# Designing a minibinder against a Porphyromonas lipid A biosynthesis acyltransferase

The target is a lipid A biosynthesis acyltransferase from Porphyromonas, possibly a single domain of it.

Target sequence: MDHNLQIAFPELTKEERRKIAKDFYSYFCDLILEAPRMMTWSEEEMKEHITFEGIEQILEDAAGGRNFTLYIGHYGQWEWIPSIALWLPGVTCAQIYSQLHDPVSDKVILANRQAHGSKSVEMRDTLRYVLSARQSGKPFGVGYVADQSPSSDKLHHYIDFFGRQVPTHVGAEKITRRLGLSAYFLDMHRERRGYWRVRVVEMPYDMEDDQGDFSLTQQFYVLLEEMIRREPAYYLWSHKRFKYEKR

Starting minibinder: SPRERAKREIRELIRKARESGGRRRLFREYAARALAIVKDHFDELDDDDLDEILEWFEDLRDHFYDFLR

Computed backbone of the complex, before any changes:
């Protein structure tokens, strides 16, 4: 953890970084206990614990026949973001996941994420799912928790994050541009313990001018960095994000 | 040493939380007590101690999902 904090905040003292770490431990304990609560909540209860500001941007796009991508970081209570489906009536919502655990643990996690109307789609099936969803003619959106490092054998693309060149996945951008989807960043704020507010932030791009430089992915990391700098304690610092950085 | 005693207490409370089974109230109590010791002894724990304790909490999270099945 401190290694990540030294890289991200070279201007901070050891004491200041330790304060962030202390607040992170408090947050992480809450995160463990909060995440599965949504499985037992009614729709009304879920809407009390997480709200989505600026959702009308997405609804206007959907009404105009434009589908969308949601960019999400491992920040705050990201496990509750699939509940966005409750604010998007008539829209098919999917959240992309990677199978990382044994089948029993994955089943419980997926049940939690699907409790309020979002479908979980395994990463390898993303393109097939999105093409099928487009064929249905119904409005749809696809969410990606897109901030973790690729495996060591897939270090093909690099972006700027906290002044470092780090490898990244770009699959969300490839699909977004291929299908002409709108892109949104989900900017998460903690109101108080157990209560989160998400601001829907537009990620503009030129659909007719793809320079192959992955500018949407870079825009995501700029927004993610800004969110982290606002409250660093709510980012998942246990992930070794800088391990494969380019020097 | 205060450092070693704090680490032993944290590890024991994490173990008790893991072993609480489906008793969510006991799980929360033990996890919260472990966190309180981390906070109270934070200045005595070095960065390696904190990384080790973080791994214990991450493992506890994974076992907590097993209790929900």
């Amino acid at each position: 953890m401190d290694h990540n904090l030294q890289i991200a905040f070279p201007e901070l003292t050891k004491e200041e970084r330790r304060k962030i770490a202390k607040d992170f431990y408090s947050y992480f304990c809450d995160l463990i206990l909060e995440a599965p609560r949504m499985m037992t909540w009614s729709e009304e209860e879920m809407k009390e614990h997480i709200t989505f500001e600026g959702i009308e941007q997405i609804l206007e796009d959907a009404a105009g026949g434009r589908n969308f991508t949601l960019y999400i970081g491992h920040y705050g209570q990201w496990e509750w973001i699939p509940s966005i489906a409750l604010w998007l009536p008539g829209v098919t919502c999917a959240q992309i996941y990677s199978q990382l655990h044994d089948p029993v643990s994955d089943k419980v996690i997926l049940a939690n994420r699907q409790a309020h109307g979002s479908k979980s789609v395994e990463m390898r099936d993303t393109l097939r799912y999105v093409l099928s969803a487009r064929q249905s003619g119904k409005p749809f959106g696809v969410g990606y928790v897109a901030d973790q490092s690729p495996s060591s054998d897939k270090l093909h693309h690099y972006i700027d994050f906290f002044g470092r060149q780090v490898p990244t996945h770009v699959g969300a951008e490839k699909i977004t541009r291929r299908l002409g989807l709108s892109a949104y960043f989900l900017d998460m704020h903690r109101e108080r313990r157990g209560y989160w507010r998400v601001r829907v932030v537009e990620m503009p791009y030129d659909m007719e001018d793809d320079q192959g430089d992955f500018s949407l992915t870079q825009q995501f990391y700029v927004l993610l960095e800004e969110m982290i700098r606002r409250e660093p304690a709510y980012y998942l610092w246990s992930h070794k994000r800088f391990k494969y950085e380019k020097r | 040493s205060p450092r070693e005693r704090a680490k032993r207490e944290i590890r024991e409370l994490i173990r008790k939380a893991r072993e609480s089974g489906g008793r969510r109230r006991l799980f929360r109590e033990y996890a919260a007590r472990a966190l309180a010791i981390v906070k109270d002894h934070f200045d005595e724990l070095d960065d390696d101690d904190l990384d080790e304790i973080l791994e214990w909490f991450e493992d506890l999270r994974d076992h907590f999902y097993d209790f929900l099945r």

All structures and outcomes described here come from computation, and none has been measured in an experiment.

## The binder's second helix

The first design mutates the binder's lysine 39 to serine, and it scores below the starting sequence. Lys39, on helix 2, lies against the target's Ser26 and hydrogen bonds to it. Serine may be too short to span that gap, but the mutant cannot be placed reliably on the target, so this is only a guess. The starting sequence remains the current lead.

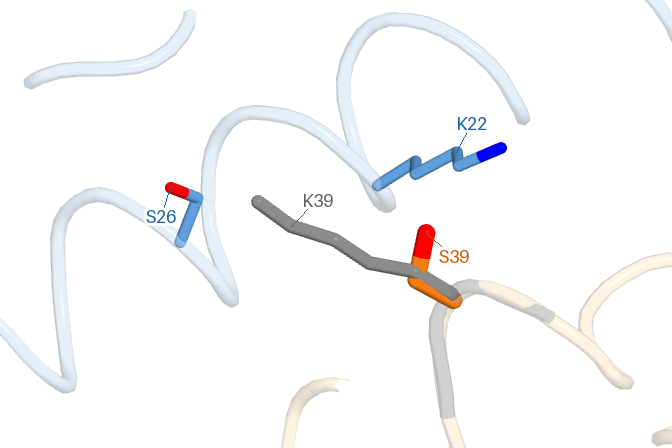
Binder lysine 39 to serine near target Lys22 and Ser26, with the old side chain in gray, the new one in orange and the target's residues in blue. The close-ups each come from a single predicted structure, whose polar contacts are dashed; the discussion ignores those that don't recur across predictions.

Mutating alanine 31 to valine together with phenylalanine 42 to tryptophan gives a design predicted to bind far more tightly. Both sit on helix 2. Ala31 only grazes the target's Cys29, whereas valine rests on both Cys29 and Leu33. Tryptophan keeps the phenylalanine's contacts with target Arg18, Ala21 and Lys22, including a backbone hydrogen bond to Arg18, and its larger ring also reaches Tyr25.

Helix 3 gains as well: the binder's Phe57, Arg61 and Tyr65 now meet target Cys29, Phe28 and Asn112, respectively, although binder Lys39 loses its packing against Ser26. Both mutations plausibly bury more nonpolar surface, but the credit cannot be divided between them. This design becomes the current lead.

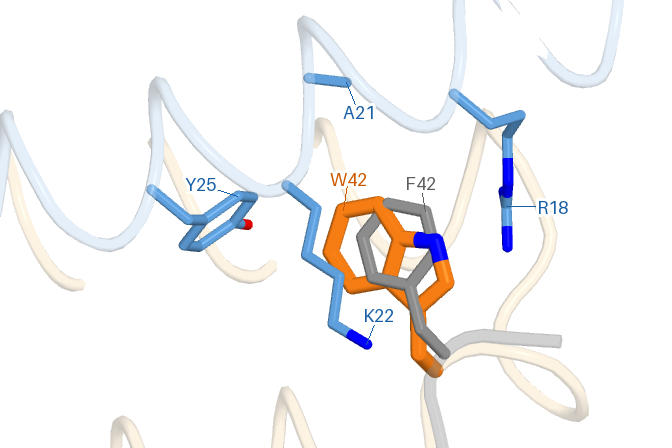
Binder phenylalanine 42 to tryptophan, with target Arg18, Ala21, Lys22 and Tyr25.

## Around the edges of the interface

With phenylalanine 64 changed to valine, the design is expected to be a stronger binder. The phenylalanine, on helix 3, leans on the target's Pro36, while valine makes only glancing contact with Pro36 and Ile32. The contacts do not explain why less should be better here, though the ring may have been a little bulky for the site. Val64 is carried forward.

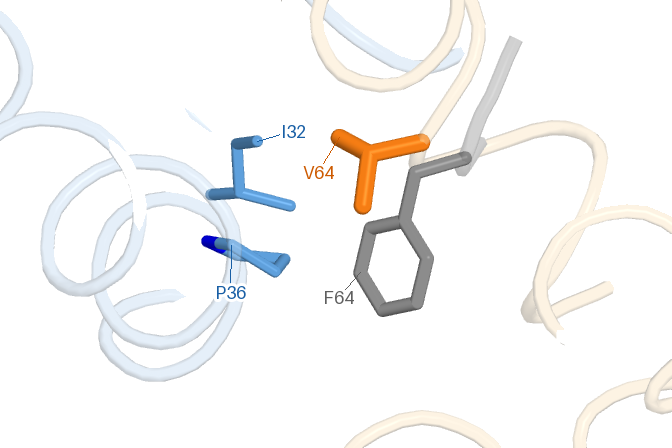
Binder phenylalanine 64 to valine, with target Ile32 and Pro36.

Aspartate 46 to serine leaves the score essentially unchanged. This residue lies in the loop between helices 2 and 3, and either side chain just brushes the target's Arg18. An acid near an arginine looks useful, but this one seems too loosely engaged to matter. The current lead keeps Asp46.

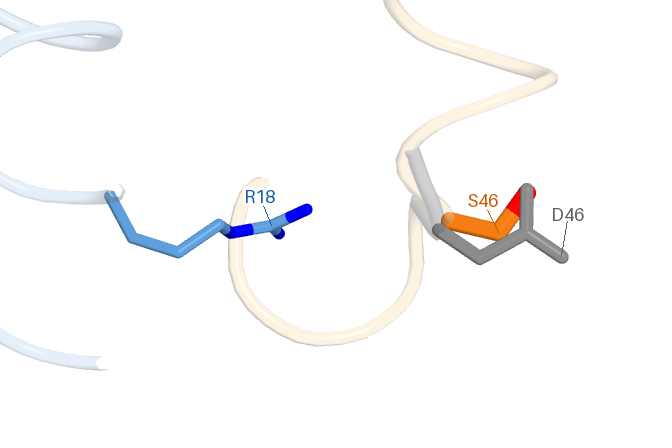
Binder aspartate 46 to serine beside target Arg18.

Next, phenylalanine 27 becomes tryptophan, and the design is predicted to bind worse. From helix 2, either ring lies on the target's Ile32 and Leu33, so the extra bulk finds no new partner. The binder's Arg28 also ends up near the target's Arg37, and repulsion between the two may contribute. Phe27 stays.

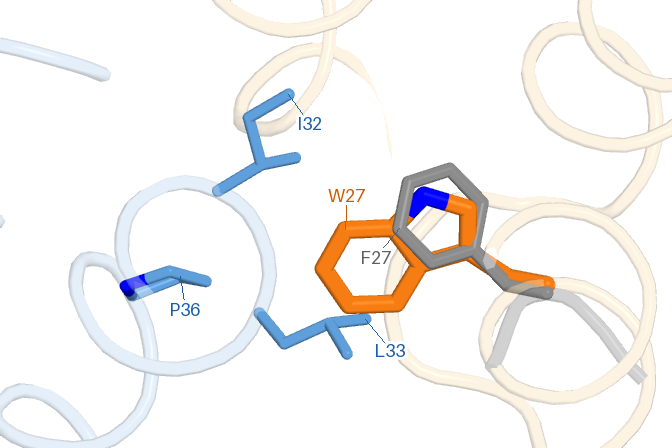
Binder phenylalanine 27 to tryptophan, with target Ile32, Leu33 and Pro36.

A design combining lysine 39 to leucine with tryptophan 42 to tyrosine scores below the current lead. Leucine still lies against the target's Lys22, but it cannot make the lysine's hydrogen bond to Ser26. Tyrosine stays on target Arg18 and Lys22 and adds hydrogen bonds to their backbone, while giving up Ala21 and Tyr25. The new polar contacts apparently do not make up for what is lost across the two sites. Neither mutation is kept.

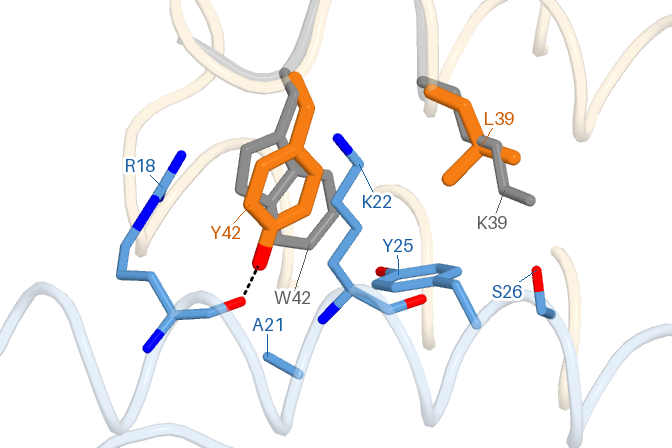
Binder tryptophan 42 to tyrosine and lysine 39 to leucine, with target Arg18, Ala21, Lys22, Tyr25 and Ser26.

## Along the target's surface from Tyr25 to Pro36

Arginine 61 to glutamate is predicted to make binding much weaker. Arg61 extends from helix 3 across the target's Phe28 and Ile32, a reminder that arginine's long stem and flat guanidinium group can pack well on nonpolar surfaces. Glutamate, shorter and oppositely charged, holds no consistent contact. The binder's Phe57 also comes off Ile32, and a new contact between binder Phe67 and target Pro36 seems poor compensation. The current lead stands.

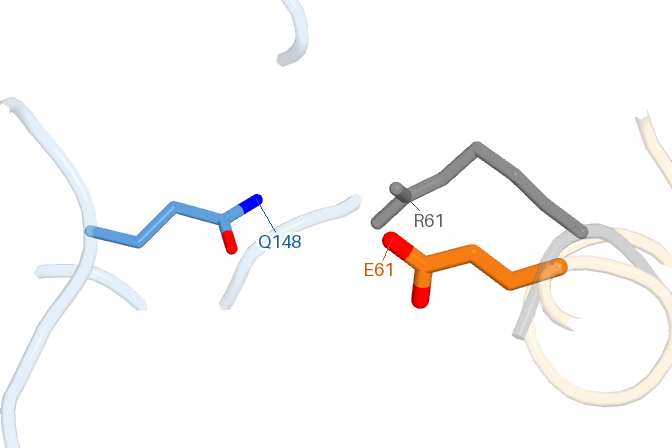
Binder arginine 61 to glutamate, with the old binder overlaid on the new pose and target Gln148 drawn.

When isoleucine 53 is replaced by phenylalanine, the expected result is a weaker binder. Ile53, also on helix 3, sits against the target's Tyr25. One might imagine two aromatic rings stacking, but the phenylalanine hardly reaches the tyrosine. The compact, branched isoleucine probably fits the space better, and it is retained.

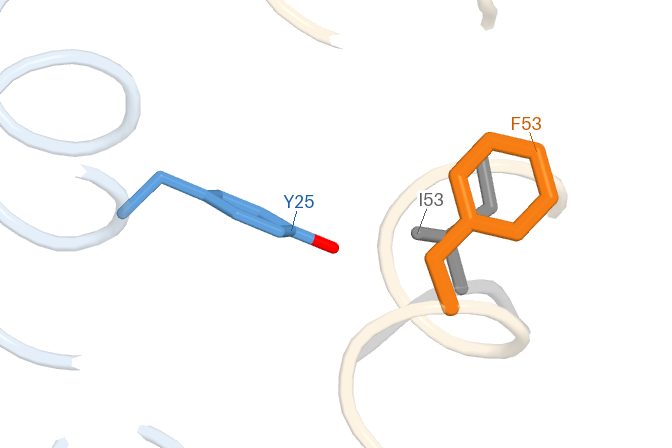
Binder isoleucine 53 to phenylalanine beside target Tyr25.

The pairing of arginine 24 to isoleucine and leucine 54 to alanine scores far below the current lead. Arg24, on helix 2, has only a marginal contact with the target's Thr40, which isoleucine loses. Leu54, on helix 3, is nested among target Met1, Phe24, Tyr25, Phe28 and Ser238, and alanine keeps only a backbone hydrogen bond to Tyr25. Binder Arg28 again approaches target Arg37. Emptying that largely aromatic pocket is the likeliest cause, though the alanine is not tested alone. Both mutations are dropped.

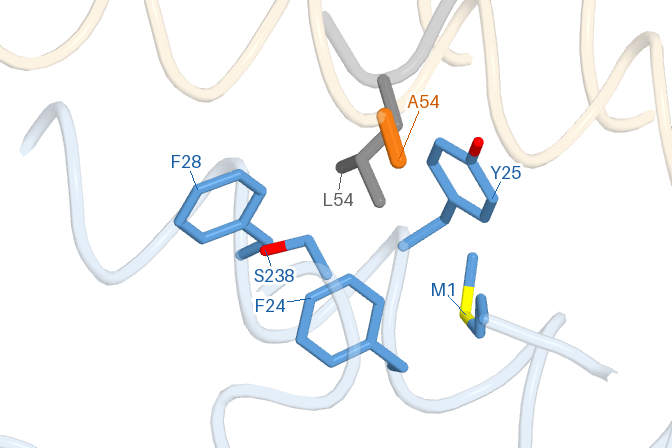
Binder leucine 54 to alanine, with target Met1, Phe24, Tyr25, Phe28 and Ser238.

Leucine 68 to valine makes no real difference to predicted binding. Near the end of helix 3, both side chains rest on the target's Pro36, so a smaller aliphatic group seems sufficient. The current lead continues with Leu68.

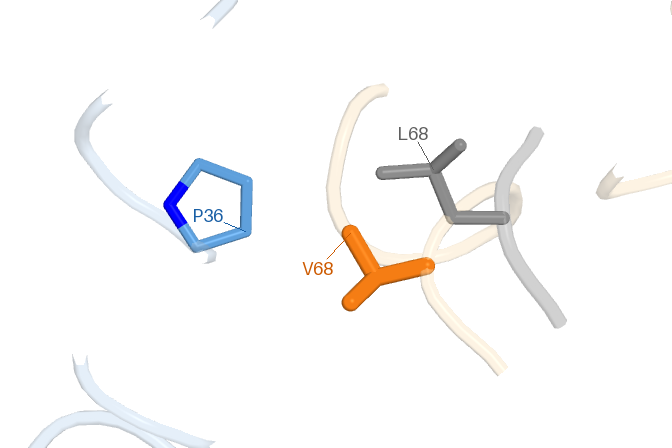
Binder leucine 68 to valine against target Pro36.

Changing valine 38 to leucine yields a design predicted to bind better. Both residues contact the target's Tyr25 from helix 2. With leucine in place, binder Ile53 no longer packs against that ring, and Leu54 loses its backbone hydrogen bond to it. The contacts alone therefore do not account for the gain. Leucine may cover the tyrosine more snugly, and it is generally more comfortable in a helix than valine. This is the new current lead.

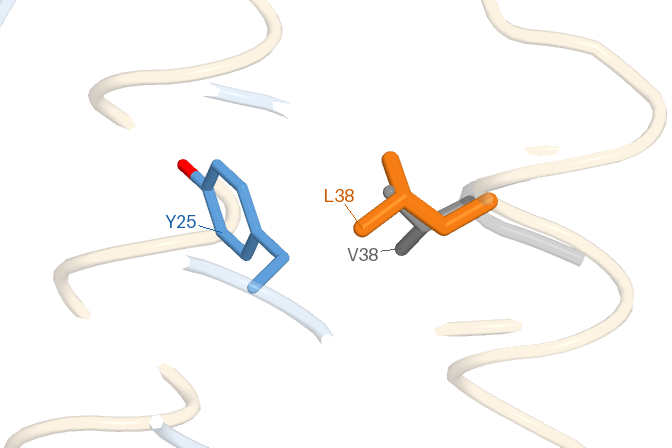
Binder valine 38 to leucine against target Tyr25.

## Charged side chains on helices 2 and 3

Aspartate 62 to asparagine, made along with aspartate 66 to serine, scores about level with the current lead. On helix 3, residue 62 has no lasting contact with the target in either form, and residue 66 only skims target Ser105 before and after. Removing both charges appears to matter little when they are so peripheral. The aspartates stay.

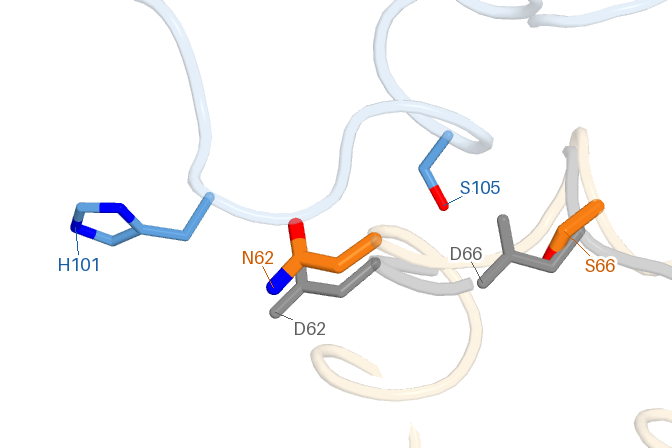
Binder aspartate 66 to serine and aspartate 62 to asparagine, with target His101 and Ser105.

The design with aspartate 47 to glycine and arginine 61 to lysine is expected to be a much weaker binder. At the start of helix 3, Asp47 forms salt bridges with the target's Lys14 and Arg18, despite also lying against the like-charged Asp2. Glycine retains just a faint contact with Arg18 and may loosen the helix. Lysine at 61 keeps target Phe28 and Ile32 and adds Leu31 and Trp78.

The lost salt bridges are the obvious suspect. However, lysine's more concentrated charge could also be costly among nonpolar residues, and this design cannot separate the two effects. Neither mutation goes forward.

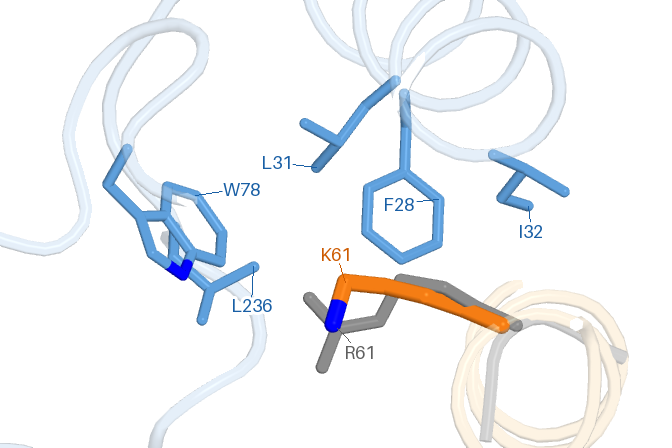
Binder arginine 61 to lysine, with target Phe28, Leu31, Ile32, Trp78 and Leu236.

Predicted binding is far worse when arginine 28 goes to leucine and lysine 39 to tyrosine. In the current lead, Arg28 lies on the target's Leu33, while Lys39 lies on Lys22 and hydrogen bonds to Ser26. Neither replacement maintains any contact with the target. Leucine might seem a natural partner for Leu33, but the model shows no such pairing. The result fits a need for a long, flexible hydrogen-bond donor at 39, though the mutation at 28 may share the blame. The current lead is unchanged.

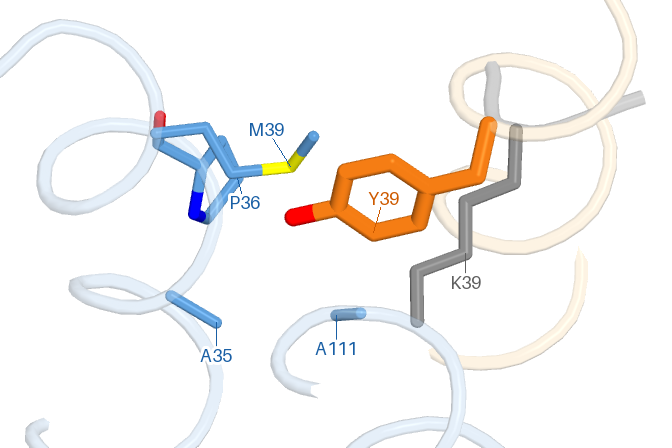
Binder lysine 39 to tyrosine, with the old binder overlaid on the new pose and target Ala35, Pro36, Met39 and Ala111 drawn.

## Helix 3 around the target's Phe28

Phenylalanine 57 to lysine drops the design far below the current lead in score. Phe57 sits in the middle of a hydrophobic patch made by the target's Tyr25, Phe28, Cys29 and Ile32. The lysine design has no trustworthy pose, so its contacts cannot be read. Replacing a buried ring with a charged chain would presumably sacrifice packing and add a cost for stripping away water. Phe57 is kept.

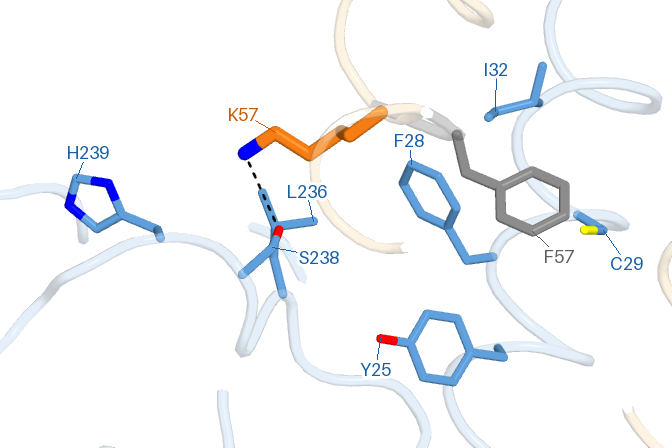
Binder phenylalanine 57 to lysine, with target Tyr25, Phe28, Cys29, Ile32, Leu236, Ser238 and His239.

Leucine 50 to glutamine, combined with phenylalanine 57 to methionine, is predicted to bind much more weakly. Glutamine preserves the leucine's packing and backbone hydrogen bond with the target's Tyr25, but puts a polar amide against the ring. Methionine still meets target Phe28, Cys29 and Ile32, yet loses Tyr25. Both mutations could impair the nonpolar cover of that tyrosine, so the result suggests, without proving, that position 57 needs its ring. The pair is discarded.

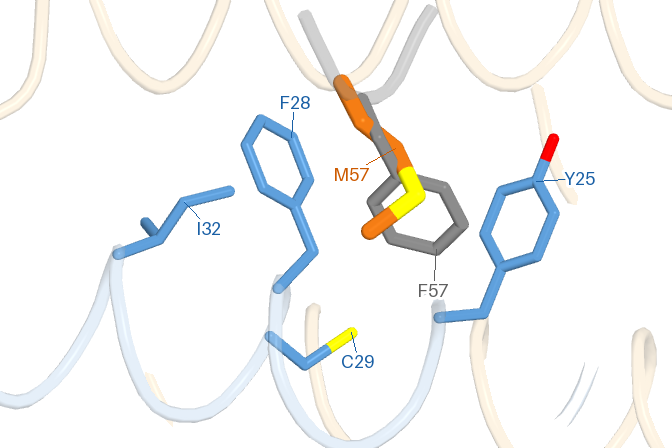
Binder phenylalanine 57 to methionine, with target Tyr25, Phe28, Cys29 and Ile32.

Arginine 61 to alanine scores well below the current lead, a large loss. Alanine still touches the target's Phe28 but no longer reaches Ile32, and the binder shifts on the target. Binder Phe57 leaves Ile32, binder Tyr65 leaves target Val108 and Ile109, and binder Arg28 comes near the like-charged target Arg193. Since glutamate here also pulls Phe57 off Ile32, the arginine probably helps seat this whole stretch of helix 3. It stays in place.

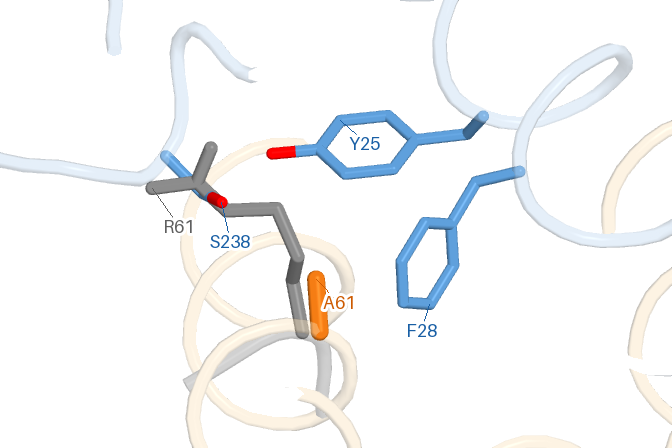
Binder arginine 61 to alanine, with the old binder overlaid on the new pose and target Tyr25, Phe28 and Ser238 drawn.

With leucine 54 mutated to methionine, the design is predicted to bind about as well as the current lead. Methionine keeps the contacts with target Phe24, Tyr25, Phe28 and Ser238, adds Met1, and restores the backbone hydrogen bond to Tyr25. Binder Ile53 returns to that ring too. These extras bring no clear advantage, which suggests that either sizeable nonpolar side chain fills the pocket adequately. Leu54 remains.

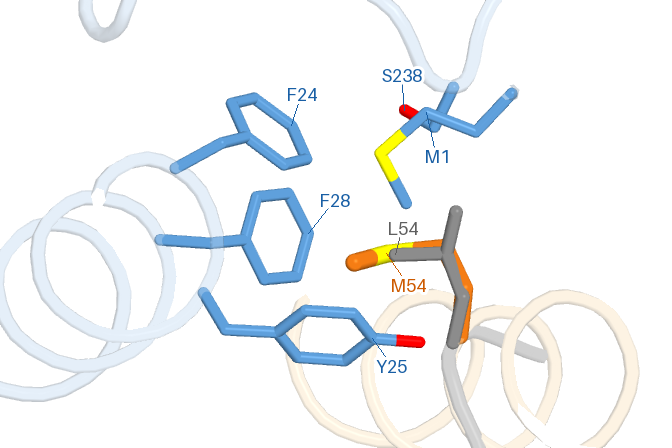
Binder leucine 54 to methionine, with target Met1, Phe24, Tyr25, Phe28 and Ser238.

## What the target favors

The best design overall carries alanine 31 to valine, valine 38 to leucine, phenylalanine 42 to tryptophan and phenylalanine 64 to valine. It is predicted to bind far more tightly than the starting minibinder, and its interface is modelled with confidence.

Final minibinder: SPRERAKREIRELIRKARESGGRRRLFREYVARALAILKDHWDELDDDDLDEILEWFEDLRDHVYDFLR

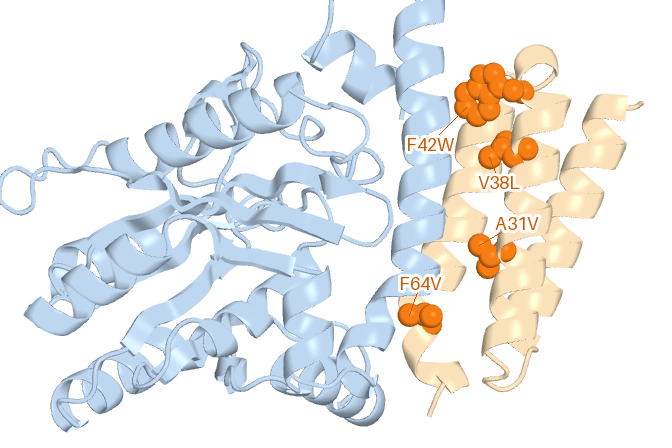
The whole final complex, with the target in pale blue, the binder in pale orange and the side chains that differ from the start as orange spheres.

The predictions favor close nonpolar coverage of the target's helical face at Tyr25, Phe28, Cys29, Ile32 and Leu33. From helix 3, the binder supplies this with phenylalanine at 57, leucine or methionine at 54, and the long side chain of Arg61. Helix 2 contributes leucine at 38 and the combination of Val31 and Trp42. Binder Leu35 and Tyr65 also make broad contacts, but their importance is untested.

Among polar contacts, the predictions favor keeping binder Lys39 for the target's Ser26, and probably binder Asp47 for the target's Lys14 and Arg18. Binder positions 46, 62, 66 and 68 tolerate the modest substitutions tried.

The changes to avoid are a charge at binder position 57, alanine or glutamate at 61, and probably a very small residue at 54 or a polar one at 50. Added bulk is predicted to help only in some places: phenylalanine is preferred to tryptophan at 27, isoleucine to phenylalanine at 53, and valine to phenylalanine at 64.